Designing a minibinder against a DUF3243 protein from Bacilli

The target was a DUF3243 domain-containing protein from Bacilli, and the sequence used may be one domain of it. Its binding site was largely helical, mixing methionines and aromatic residues with polar and charged side chains. All structures and binding effects described here were computed, not measured.

Target sequence: MGLLQNWEQWTSFLGKQVSDAKESGMPNKMIEKAAVQIGEYLAKNVDPQNEQERVLSDLWSVAEKDEKQAIASCIMKLVQNKPQH

The starting binder had 94 residues: HERRRIRRYAAKFKFLITIISRSLAAKYKNPKTVARIITAQSTAERRFDRIVAEAEEEEEEDEEEVLEEFLEVLEEFLEELEEIEEEAEEEEEN

This is the structural model for those sequences.
Amino acid sequence: MGLLQNWEQWTSFLGKQVSDAKESGMPNKMIEKAAVQIGEYLAKNVDPQNEQERVLSDLWSVAEKDEKQAIASCIMKLVQNKPQH
Amino acid sequence: HERRRIRRYAAKFKFLITIISRSLAAKYKNPKTVARIITAQSTAERRFDRIVAEAEEEEEEDEEEVLEEFLEVLEEFLEELEEIEEEAEEEEEN
């Protein structure tokens, strides 16, 4: 998937999706749950395309359920706080 | 007001489903595999629409419960894609 090859393109895309969901009124808790479901799919079925995704994949592979939720929460914060100029 | 939010939530989930389906379908040359991915997308979209319709029939609907139903549809969709990919990889090896 070409979208996953570039970390900055991928995180920019995720930032837009999280922002759009929040503007629609979706609670952060629900956005986070969706992120965990998508993260599980990606970890099982999509090889990392860059070093950043490789680190995340490795962390995910050893994480317990609550730790996966924490990783997803951190990712959501990361993609929303990126400066885009 | 709440009914408008529920429709917007469903539209967001449908958009996500569409992006995931299109990205995955681009991986495969086999038309049967691509068709199965598109069918999974359509099935999930119908489930989202059913949840919206049921929520709109209620005078008061708990948005959290509706969102949990949307999350269940997403989870089942992703599981179906995983199955499609496993079977497609087996067919390509044979």

Binder helix 1 lay along target F13, Q17 and the S24–G25–M26 turn, while helix 3 ran from target M26 and P27 to Y41 and N45. This binder was the first working design, the best so far, on which each new set of edits was made.

The first design combined Y9→M, K12→R and F13→L, and predicted affinity fell sharply. Binder Y9 had rested on the target's turn and hydrogen-bonded to the G25 backbone, K12 had bonded to target Q17, and binder F13 had leaned on target M26. The variant could not be placed reliably on the target, so its contacts were unknown. Removing two aromatic rings beside M26 was a plausible cause.

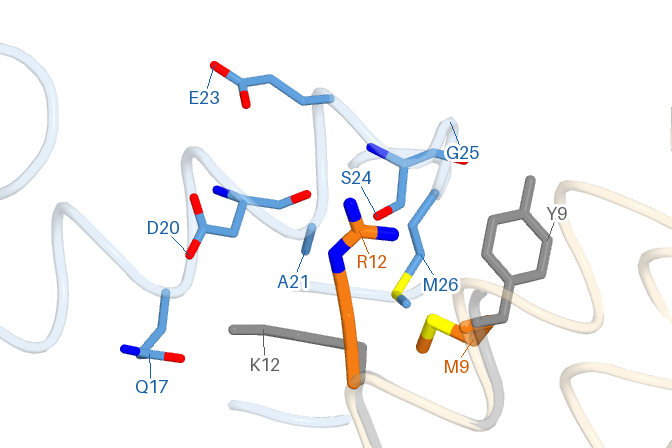
Binder edits Y9→M and K12→R are laid onto the earlier pose near target Q17, D20 and S24–M26, with old side chains gray, new ones orange and target residues blue. Each close-up shows one of several predicted models, with close polar atoms joined by dashes; the text follows the consensus of the predictions, so the two can differ.

With Y9→H and L67→T, predicted binding was much weaker. Binder L67 had nestled against target M26, P27 and M30, a nonpolar patch ill suited to a small, polar threonine. Histidine kept a ring at position 9, but a smaller, more polar one. No dependable binding arrangement emerged, and either edit could have been responsible.

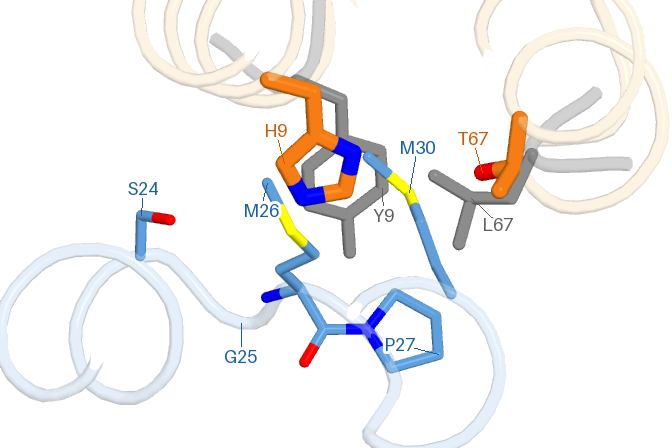
Binder Y9→H and L67→T are shown with target S24–P27 and M30.

The pair R5→Y and L78→K was far inferior by the score, and its placement was also uncertain. Binder R5 had only grazed target S24 and G25, whereas L78 had sat against Q37, I38 and Y41. Putting a charge into that largely nonpolar contact seemed the likelier problem.

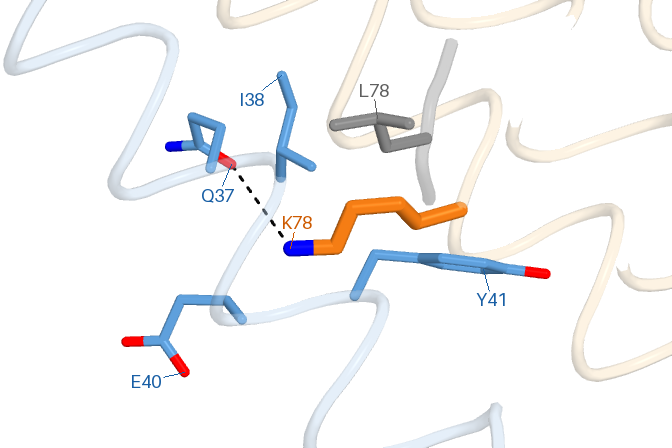
Binder L78→K is shown with target Q37, I38, E40 and Y41.

Next came S23→M, L67→V and E82→A, which were predicted to impair binding severely. Binder S23 had touched target M1, and E82 had touched N45. Valine kept position 67 nonpolar but shortened its reach toward the target's methionines. With no trustworthy model of the complex, that explanation remained tentative.

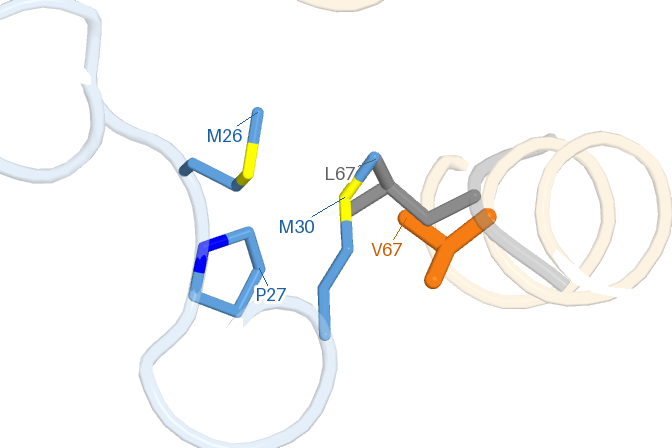
Binder L67→V is shown with target M26, P27 and M30.

When Y9→E, L81→Y and E82→N were made together, predicted affinity dropped steeply and the binder again lacked a well-defined position. Glutamate replaced the ring that had covered the target's turn with a negative charge. Tyrosine also added bulk where binder L81 had met target Y41.

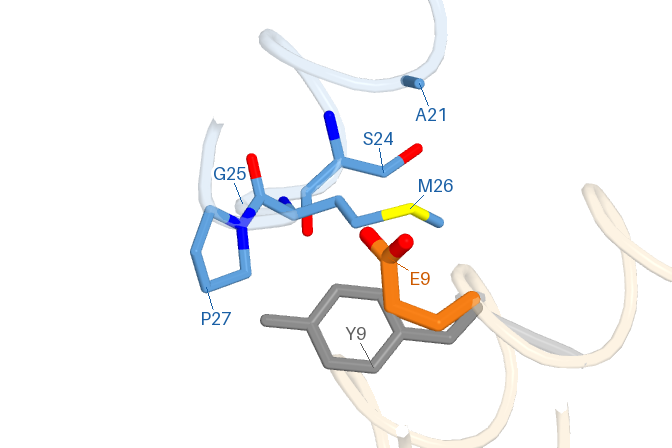
Binder Y9→E is laid onto the earlier pose beside target A21 and S24–P27.

The edits R8→M, Y9→H and F13→Y were predicted to diminish binding greatly. Binder R8 had donated a hydrogen bond to the backbone of target S24, which a methionine side chain cannot do. The other edits made both rings beside target M26 more polar. The modelled complex was too uncertain to separate these effects.

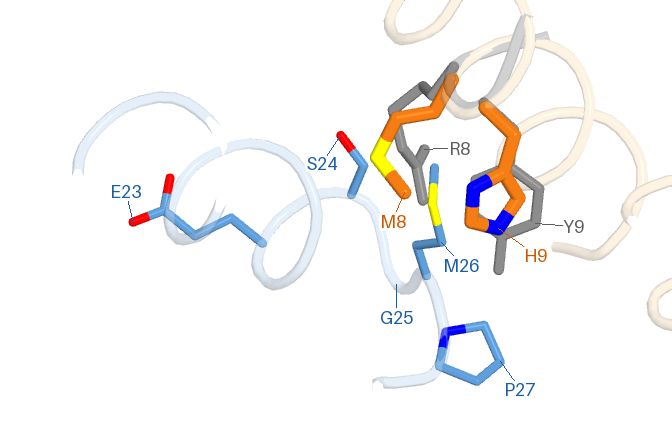
Binder R8→M and Y9→H are laid onto the earlier pose beside target E23–P27.

A design carrying R8→K and F13→V had far weaker predicted binding and no reliable docking arrangement. Lysine preserved the charge of binder R8 but not its broad hydrogen-bonding group, and valine offered target M26 much less surface than phenylalanine. The starting binder remained the working design.

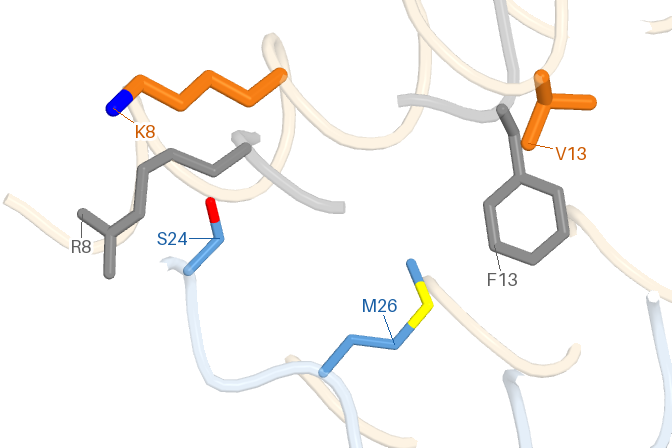
Binder R8→K and F13→V are shown with target S24 and M26.

With Y9→W, K27→E and E82→G, predicted affinity rose. Binder W9 covered target S24, G25 and M26 as tyrosine had, but exchanged the G25 hydrogen bond for bonds to the backbone and side chain of S24. A large ring bearing a hydrogen-bond donor appeared to suit this turn. Binder position 27 went from brushing target N45 to bonding with the M1 backbone, G82 kept only a faint touch on Y41 and N45, and binder E75 settled against target Q37. No edit could be credited alone, and all three entered the working design.

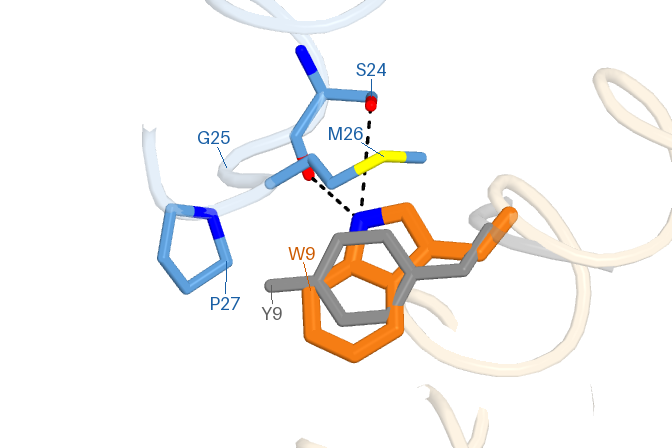
Binder Y9→W is shown with target S24–P27.

Adding L24→Q and E86→R was predicted to improve binding. Binder E86 had made no lasting contact, whereas the longer arginine hydrogen-bonded to target N45, whose amide can accept such a bond. Binder Q24 only skimmed target Y41 and V46, much as leucine had skimmed Y41, and binder I19 made contact with target F13. The arginine bond was the most visible explanation, although it was not tested alone. Both edits were kept.

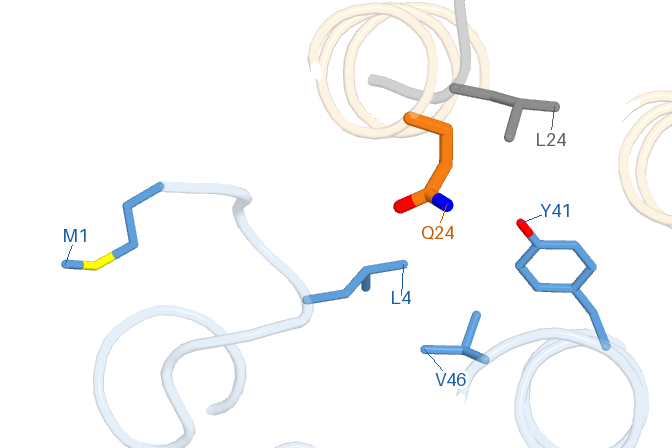
Binder L24→Q is shown with target M1, L4, Y41 and V46.

The combination of F15→T and L81→A was inferior by the score. Binder F15 had lain against target Q17, but threonine made no consistent contact. Binder A81 still reached target Y41, while binder E85 stopped resting on that ring. Both edits shrank nonpolar side chains, probably leaving less surface buried, and neither was kept.

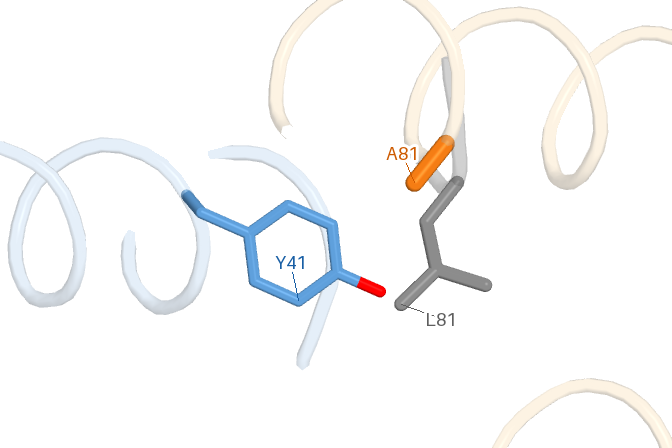
Binder L81→A is shown with target Y41.

After F48→V, E75→Q and E85→V, predicted binding was stronger. Binder position 48, in helix 2, had no regular target contact before or after. Q75 retained the glutamate's packing and backbone hydrogen bond with target Q37, and V85 gave up a hydrogen bond to target Y41, only brushing it and N45. Elsewhere, binder R8 came to rest on target S24, and binder Q24 on Y41. Removing two negative charges may have helped, but the contacts at the edited positions did not explain the gain. This became the working design.

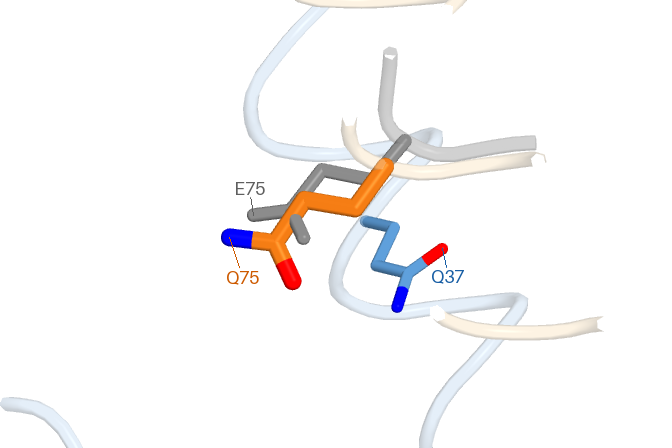
Binder E75→Q is shown with target Q37.

The edits K12→I, L16→I and E89→K were predicted to diminish binding. Binder K12 had hydrogen-bonded to target Q17 and, in the working design, formed a salt bridge with D20. Isoleucine touched target D20 and A21 but could supply neither polar interaction. Binder I16 gained slight contact with target Q17 and I38, and K89 a new bond to the N45 backbone, which apparently did not compensate.

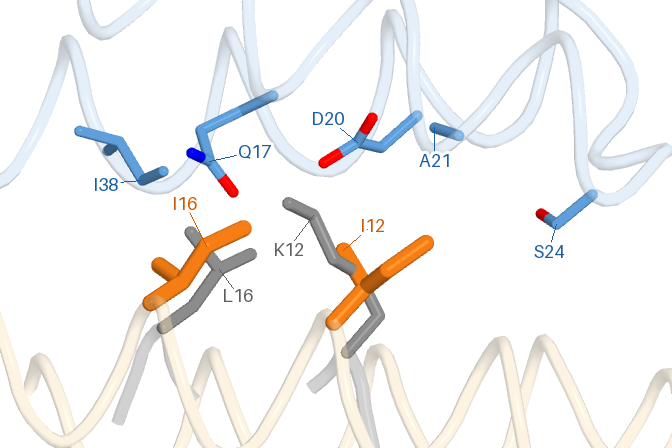
Binder K12→I and L16→I are shown with target Q17, D20, A21, S24 and I38.

With Q24→E and L71→F, predicted affinity fell a long way. Binder E24 kept the glutamine's packing and hydrogen bond with target Y41, and F71 kept the leucine's contacts with M30, K33, A34 and Q37. The losses lay elsewhere: a hydrogen bond from binder W9 to target S24, and the contacts of binder L67 with P27 and L74 with A34. The bulkier ring may have pushed helix 3 outward, though the new charge at position 24 could also have contributed.

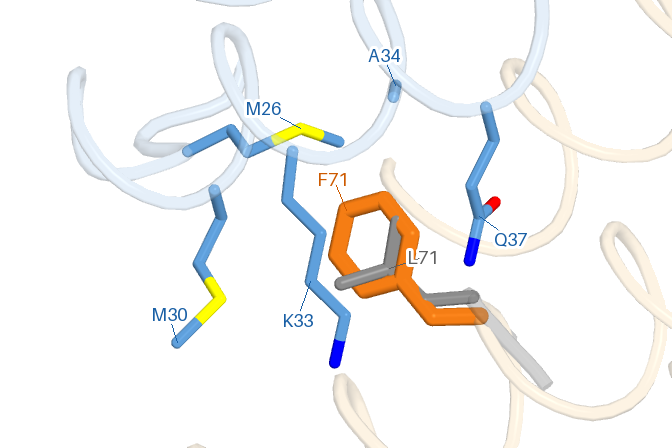
Binder L71→F is shown with target M26, M30, K33, A34 and Q37.

Pairing L74→F with E89→K left predicted binding about the same. Binder F74 met target I38 instead of A34, and K89 again bonded to the N45 backbone. Meanwhile binder L67 lost target P27, and Q75 lost its backbone hydrogen bond with Q37. Gains and losses may have cancelled, and the working design was unchanged.

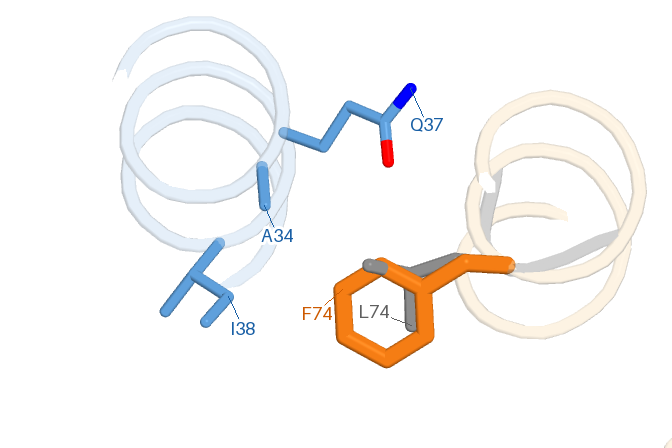
Binder L74→F is shown with target A34, Q37 and I38.

A design with K12→I, F15→T and E89→K was predicted to impair binding. Binder I12 again traded the lysine's polar bonds for contact with target D20 and A21, and K89 reached the N45 backbone. T15 touched target F13, as binder F15 now did in the working design. Binder L16 gained contact with target F13, Q17 and I38, but W9 no longer lay against S24. Both designs containing I12 had fared worse, suggesting that the lysine mattered, although neither isolated it.

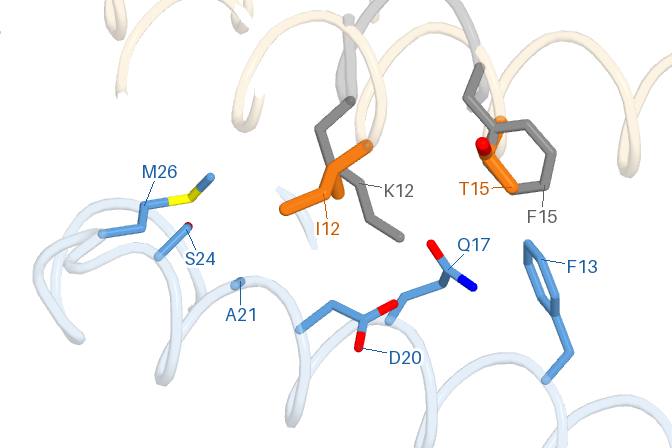
Binder K12→I and F15→T are shown with target F13, Q17, D20, A21, S24 and M26.

The set Q24→Y, L74→H and G82→Q made predicted binding far weaker, and the binder could not be positioned with confidence. Tyrosine may have crowded target Y41, to which binder Q24 had bonded. Histidine put a polar ring where L74 had met target A34, and glutamine added bulk near Y41 and N45.

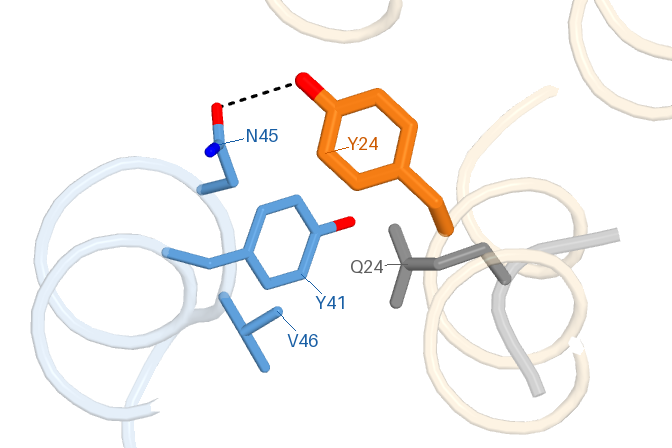
Binder Q24→Y is shown with target Y41, N45 and V46.

The best design overall therefore carried Y9→W, L24→Q, K27→E, F48→V, E75→Q, E82→G, E85→V and E86→R. It was far superior to the starting binder by the score, and its interface was modelled with confidence.

Final sequence: HERRRIRRWAAKFKFLITIISRSQAAEYKNPKTVARIITAQSTAERRVDRIVAEAEEEEEEDEEEVLEEFLEVLQEFLEELGEIVREAEEEEEN

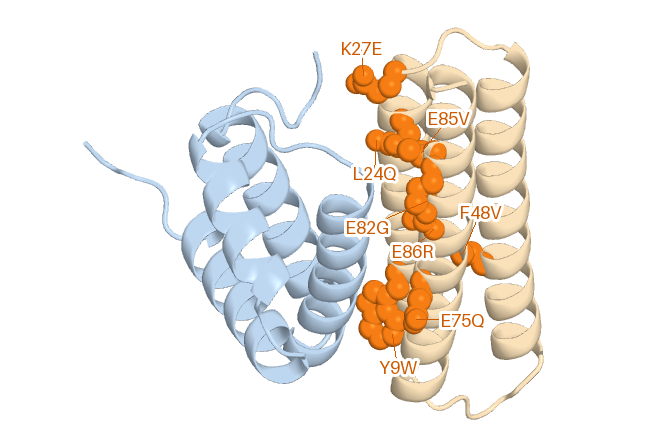
The final complex is shown with the target pale blue, the binder pale orange and the side chains that differ from the start as orange spheres.

Because the edits came in groups, the preferences of single positions remained inferences. On binder helix 1, the predictions favored a large, hydrogen-bonding aromatic at position 9 over the target's S24–M26 turn, flanked by R8 and F13. They also favored K12 toward target Q17 and D20, and F15 near target F13. On helix 3, they favored leucines at 67, 71, 74, 78 and 81 along the target surface from M26 to Y41, with phenylalanine apparently tolerated at 74. Polar partners bordered this strip: binder E64 and E68 paired with target K29 and K33, Q75 with Q37, R86 with N45, and Q24 from helix 1 with Y41. The changes to avoid, by the same predictions, were a smaller residue at 9, 15 or 67, replacement of binder F13, a nonpolar residue at 12, extra bulk at 71, and polar or charged side chains within the leucine strip.